User: Which surface does the binder cover on this target, a hemerythrin-like domain-containing protein from Gammaproteobacteria?

Target sequence: MLTYDDVNKQNDRITELTNVLTFLLSDRALYDTQVISDLFFELVREVEDHLKTQDKFVYRTLLATPDQKVRNISNKFMSGGVEIKRVFAEYLKTWCGRKKCKQLYIKDHVSFVRETKEMFELILNRIQDEQEKLFPMLRNVTGDDKVIAK

Starting binder, a 93-residue minibinder: SEREEEIRLFRQMLRVLLRRALKSPDPRQTMAEIVFILRRFFEKNGQPEAIEVLEELAEEFFPKSAGADDETFLRLVREFFPELYREYMRLMR

Expert: It covers a mostly helical patch. The target's L17, V20, F23, L24, L30, V35 and L39 form a hydrophobic surface, accompanied by the acidic E16, D27, D38 and E42. The binder meets it with its first two helices. All structures and outcomes here come from computation, not from binding measurements.

User: With the starting design as the baseline, what does V16T do in the binder's first helix?

Expert: Computed binding goes down. The binder's V16 rests against the target's E16, L17, V20 and L39. Threonine is similar in size and hydrogen-bonds to E16, but loses the hydrophobic contacts, and the salt bridge from binder R15 to target E16 disappears too. A hydroxyl seems a poor trade for a methyl in this largely nonpolar spot.

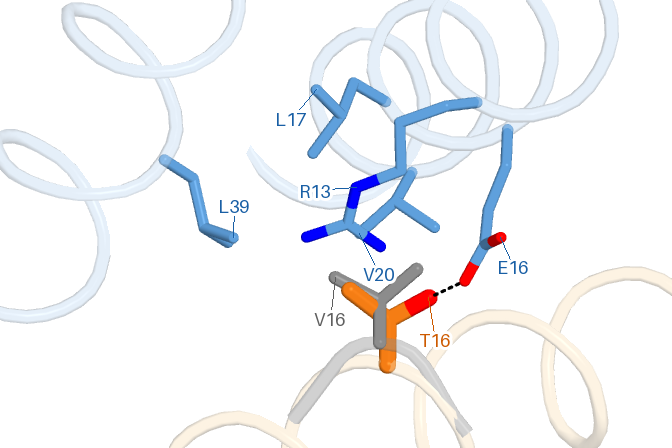
Binder V16T near target E16, L17, V20 and L39, with the old side chain gray, the new one orange and target residues blue. Only one of the repeated predictions is pictured each time, with dashes for its possible hydrogen bonds; the discussion ignores those that don't recur across predictions.

User: What about Q12M together with E33A?

Expert: Predicted affinity is far lower, and the variant cannot be placed reliably. In the baseline, binder Q12 touches target E16, while binder E33, in the second helix, lies along target T33, Q34 and V35 and hydrogen-bonds to the backbone of the latter two. Alanine cannot make those bonds, a plausible cause, though Q12M may contribute.

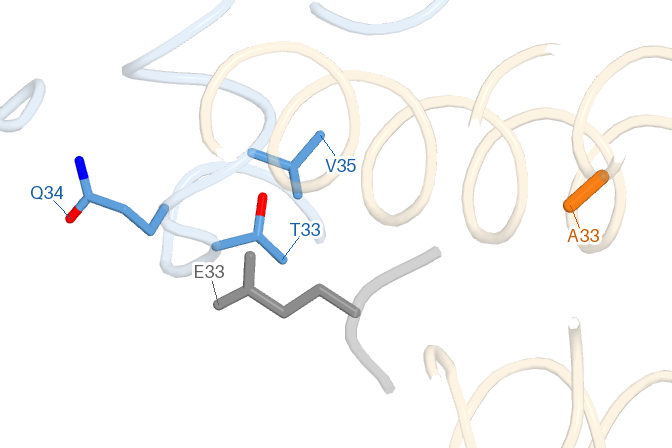
E33A laid onto the earlier design's pose, beside target T33, Q34 and V35.

User: How does the binder fare with L9K and L17V?

Expert: It is predicted to bind far worse, with no trustworthy arrangement on the target. Binder L9 normally leans on target F23, and binder L17 just grazes target V35 and L39. Lysine brings charge toward an aromatic ring, and valine shortens an already marginal reach. Either could be responsible.

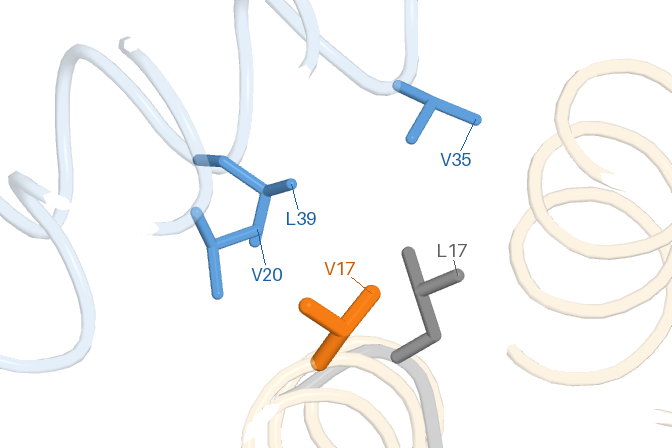
L17V with target V20, V35 and L39.

User: And F36N with F41D, in the second helix?

Expert: The calculation strongly disfavors them and finds no dependable binding position. Binder F36 covers target A29 and L30, and binder F41 meets target F23. Small polar side chains presumably leave those nonpolar surfaces without suitable partners, though the two effects cannot be separated.

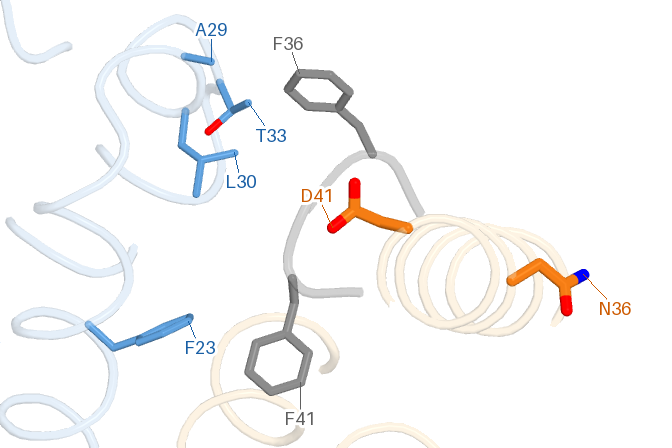
F41D and F36N laid onto the earlier design's pose, near target F23, A29, L30 and T33.

User: What happens with E33M alone?

Expert: Computed binding drops steeply, and the binder's placement becomes uncertain. Methionine has roughly the reach of glutamate, but no carboxylate to accept hydrogen bonds from the backbone of target Q34 and V35. Since this replacement stands alone, it suggests that the starting design depends on that polar anchor.

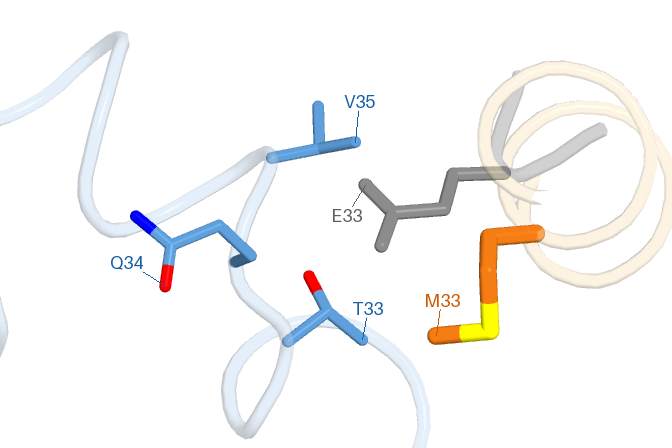
E33M beside target T33, Q34 and V35.

User: How about Q12I with E33D?

Expert: This variant is predicted to bind much worse. Binder I12 touches target E16 as glutamine does, although binder V16 loses its contact there. Binder D33 retains only a contact with target V35 and makes neither backbone hydrogen bond. Aspartate keeps the charge but is a carbon shorter, so reach probably matters too, with the caveat that position 12 also changes.

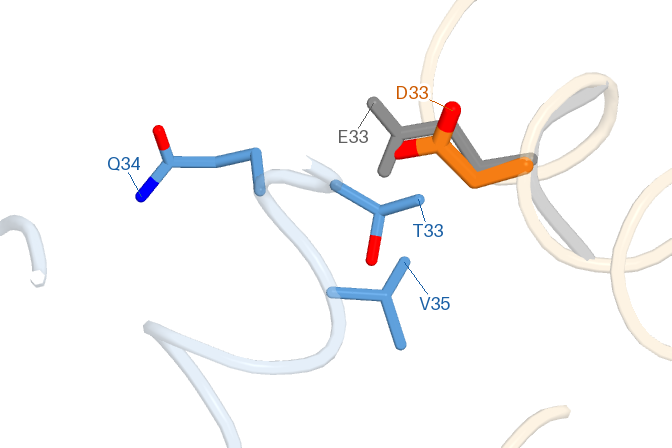
E33D beside target T33, Q34 and V35.

User: What do F41Y and K44R do?

Expert: Predicted affinity is about the same. Binder Y41 sits against target F23 just as phenylalanine does. At binder position 44, lysine only brushes target S26 and D27, whereas arginine hydrogen-bonds to S26. The extra bond brings no evident net gain, and the starting design remains the baseline.

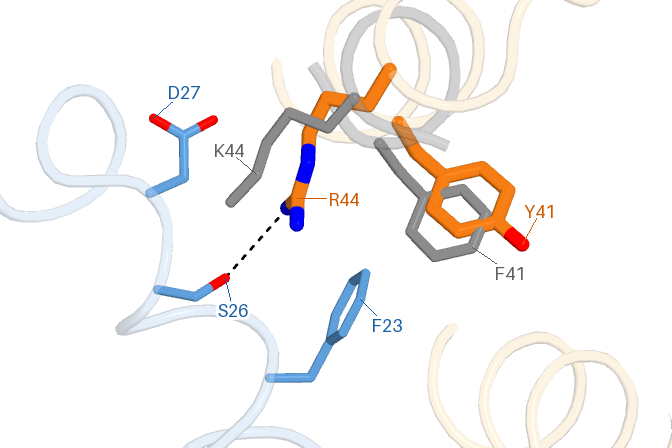
K44R and F41Y near target F23, S26 and D27.

User: What about L17F with R20Y in the first helix?

Expert: Computed binding goes up, and this variant becomes the baseline. Where leucine hardly reaches the target, binder F17 settles against target L24, V35 and L39. The old binder R20 touches target D38 and forms a salt bridge with E42, but lies near the like-charged R45. Tyrosine instead covers target V35, D38 and L39 and hydrogen-bonds to D38.

The binder shifts as well: its R15 and R19 gain contacts with target E16 and R13 respectively, its K23 pairs with target E42, and its E33 loses hold of target T33 and Q34. Fuller coverage of the hydrophobic surface is a likely explanation, but neither ring can take sole credit.

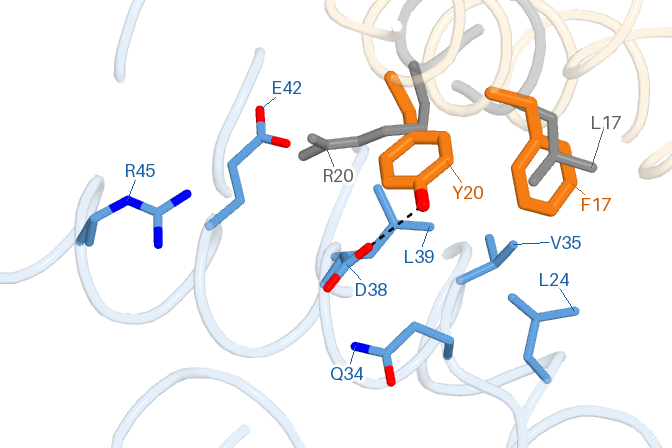
R20Y and L17F with target L24, V35, D38, L39, E42 and R45.

User: How does L9W compare with that baseline?

Expert: Computed binding is essentially unchanged, so L9 stays. Leucine touches target F23, while tryptophan spreads across target N19, V20 and F23, and binder F17 also picks up target V20. There appears to be room for a large ring, without a clear reward for it.

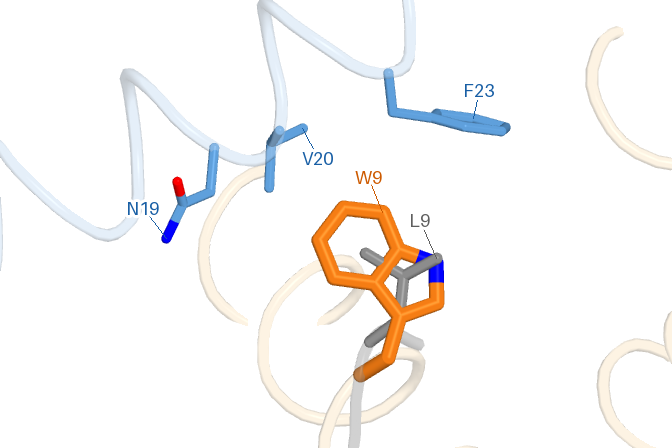
L9W beside target N19, V20 and F23.

User: And R15T with R19W?

Expert: The pair is disfavored by the calculation. Binder R15 forms a salt bridge with target E16, which threonine scarcely reaches. Binder W19 keeps the contact that arginine makes with target R13. Elsewhere some contacts form, but the bridge from binder K23 to target E42 goes, and binder F41 leaves target D27 and L30. Weaker charge pairing with this acidic surface may explain the decline.

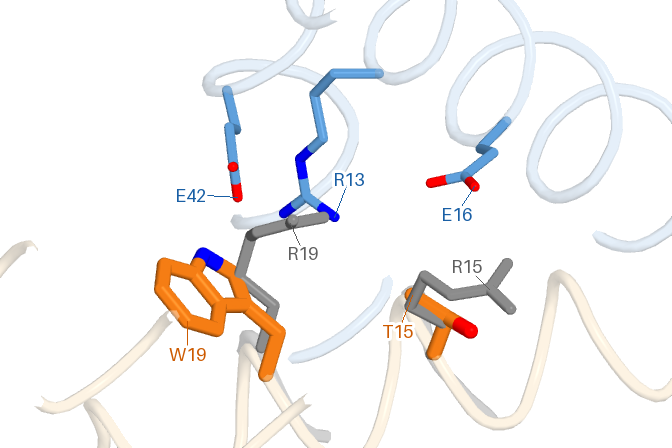
R19W and R15T near target R13, E16 and E42.

User: What is the effect of F17I with R19H?

Expert: Predicted affinity falls sharply. Binder F17 contacts target L24, V35 and L39, whereas isoleucine only skims V20 and L39. Binder H19 loses arginine's contact with target R13 and finds no stable substitute. Binder L9 and R15 also lose packing against target F23 and E16, respectively. Isoleucine may be too short for this site, though histidine could share the blame.

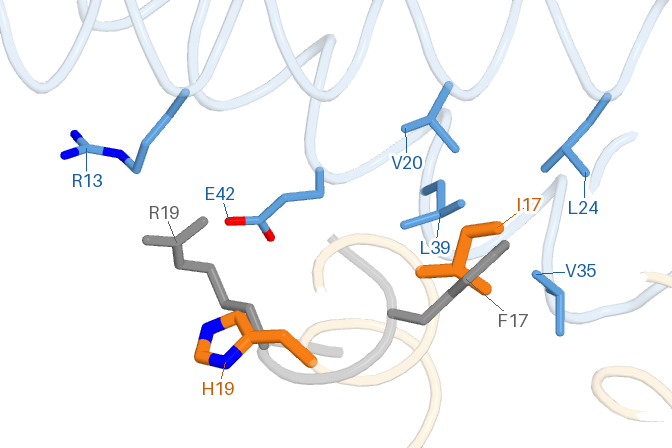
F17I and R19H with target R13, V20, L24, V35 and L39.

User: What about F17R by itself?

Expert: It is predicted to bind far worse, and no convincing complex emerges. Arginine is long, but it puts a charge where the binder's ring meets target L24, V35 and L39. Taken with the leucine, valine and isoleucine designs, this suggests that binder position 17 needs both bulk and nonpolar character.

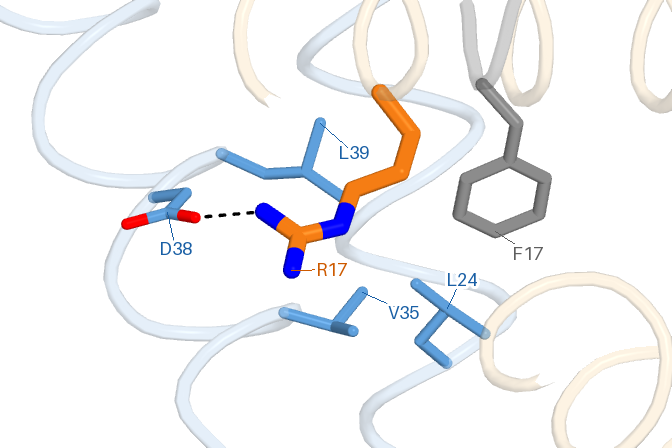
F17R near target L24, V35, D38 and L39.

User: How do M13A and R40H fare?

Expert: Computed binding goes down. Binder M13 touches target V20 and F23, and alanine keeps only V20. Binder position 40 has no consistent target contact in this baseline or the variant. Binder L9 loses target F23, and binder F17 trades target V35 for V20. Thinner coverage of F23 might be the cause, but neither replacement is isolated.

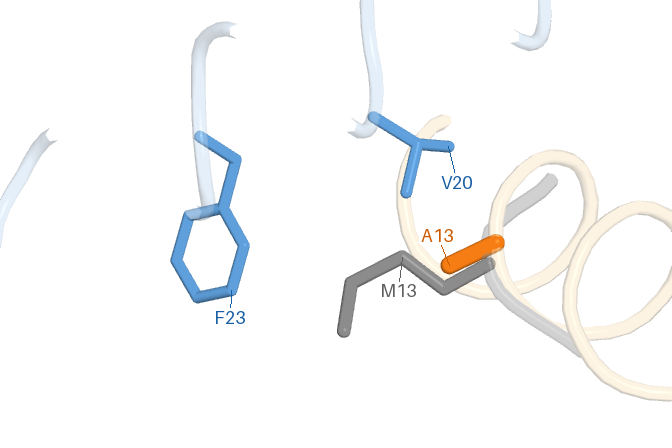
M13A beside target V20 and F23.

User: And M13A paired with E6L?

Expert: Predicted affinity is higher, making this the new baseline. Binder A13 again keeps only target V20, but binder L6 reaches target F23, where glutamate has no lasting target contact. Binder F10 also meets F23, and binder Q12 hydrogen-bonds to target N19. Meanwhile binder F17 exchanges target L24 for V20, and binder R15 loses packing against target E16.

The two M13A variants together suggest that a small residue works here when other side chains cover target F23. They do not show that alanine itself helps.

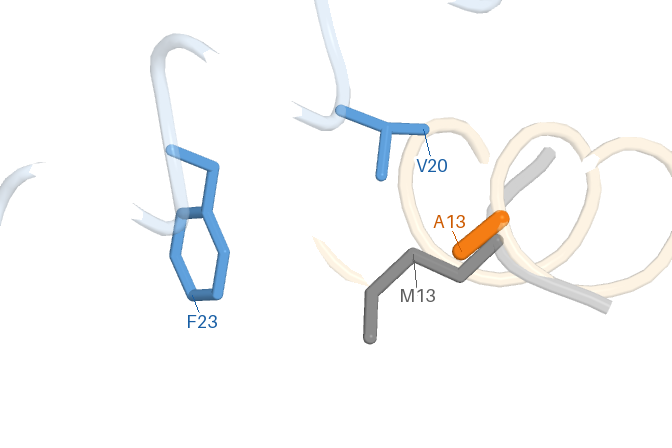
M13A with target V20 and F23.

User: What does P82A do, in the binder's fourth helix?

Expert: The calculation favors it, and it joins the baseline. Neither proline nor alanine has a steady contact with the target, so direct contacts do not explain the gain. Elsewhere, binder F17 regains target L24 while losing V20 and I36, binder R19 forms a salt bridge with target E42, binder E33 regains target T33, and binder F10 leaves target F23. Alanine generally suits helices better than proline, so an indirect effect through the fold is possible.

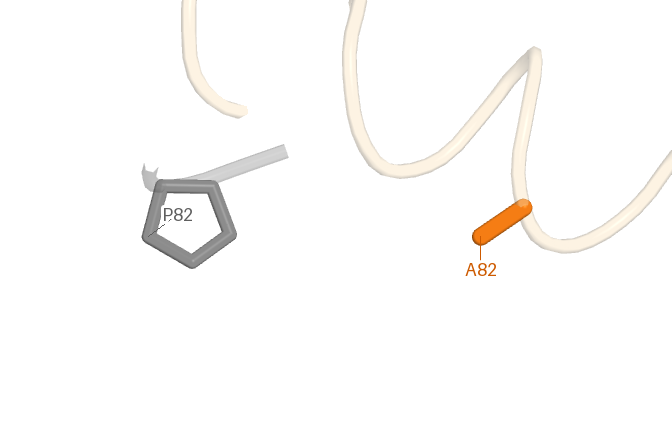
P82A, with the old binder laid onto the new pose and no target residue close enough to be drawn.

User: What about I37F and N45H in the second helix?

Expert: The variant is predicted to bind worse. Binder I37 fits against target L24, L30, T33 and V35, and phenylalanine keeps all but L24. Binder H45 touches target F23 as asparagine does. In the first helix, binder V16 gains target V20, but L9 and A13 lose it, and F17 loses target L39. The larger ring may disturb how both helices sit, although N45H could contribute.

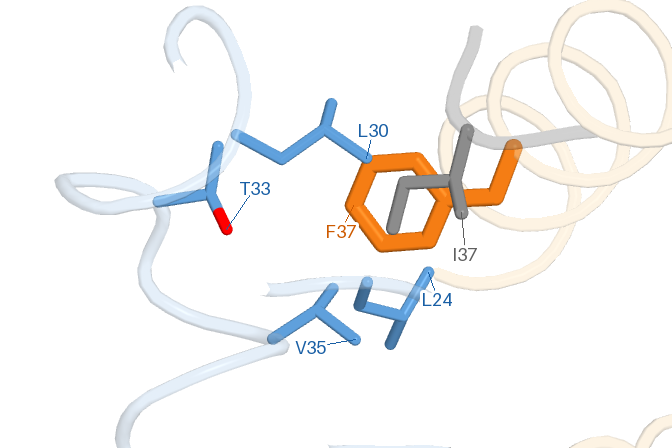
I37F among target L24, L30, T33 and V35.

User: How do R40H and K44A compare with the baseline?

Expert: Computed binding holds about level, so neither is carried forward. In this baseline, binder R40 forms a salt bridge with target D27 and touches L30; histidine keeps L30 and hydrogen-bonds to D27. Binder K44 contacts target F23 and D27 and hydrogen-bonds to S26, while alanine retains only F23. This edge of the interface appears tolerant.

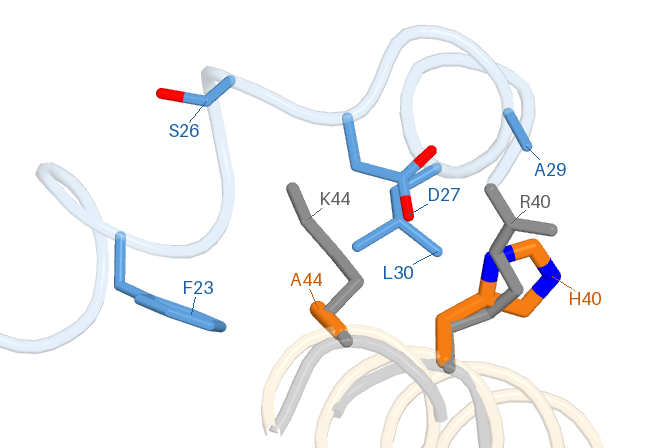
R40H and K44A near target F23, S26, D27 and L30.

User: Which design comes out best overall?

Expert: The one carrying E6L, M13A, L17F, R20Y and P82A. Its predicted affinity is far higher than the starting design's, and its interface is modelled with confidence.

Final binder: SEREELIRLFRQALRVFLRYALKSPDPRQTMAEIVFILRRFFEKNGQPEAIEVLEELAEEFFPKSAGADDETFLRLVREFFAELYREYMRLMR

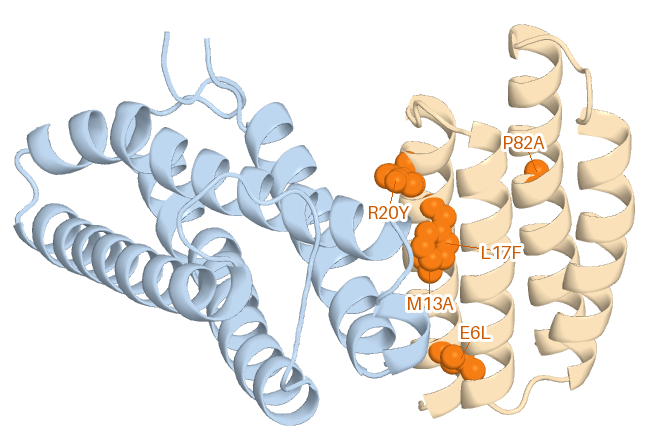
The whole final complex, with the target pale blue, the binder pale orange and side chains that differ from the start as orange spheres.

User: So what does this target want from a binder?

Expert: The predictions favor broad nonpolar coverage with well-placed polar groups. On the binder's first helix, that means valine at 16 against target L17 and L39, phenylalanine at 17 against target L24, V35 and L39, and, alongside it, tyrosine at 20 bonding to target D38. Binder R15 and R19 supply positive partners for target E16 and E42.

On the second helix, they favor glutamate at 33, long enough to reach the backbone of target Q34 and V35, with F36 and I37 covering target L30. Target F23 suits hydrophobic neighbors, such as leucine or tryptophan at binder position 9 and an aromatic ring at 41. Binder positions 40 and 44 look more permissive, and alanine is favored over proline at 82, away from the interface.

The clearest things to avoid, each disfavored on its own, are threonine at binder position 16, arginine at 17 and methionine at 33. Paired replacements also caution against shortening 17 or 33, putting polar residues at 9, 36 or 41, enlarging 37, and removing the arginines at 15 and 19.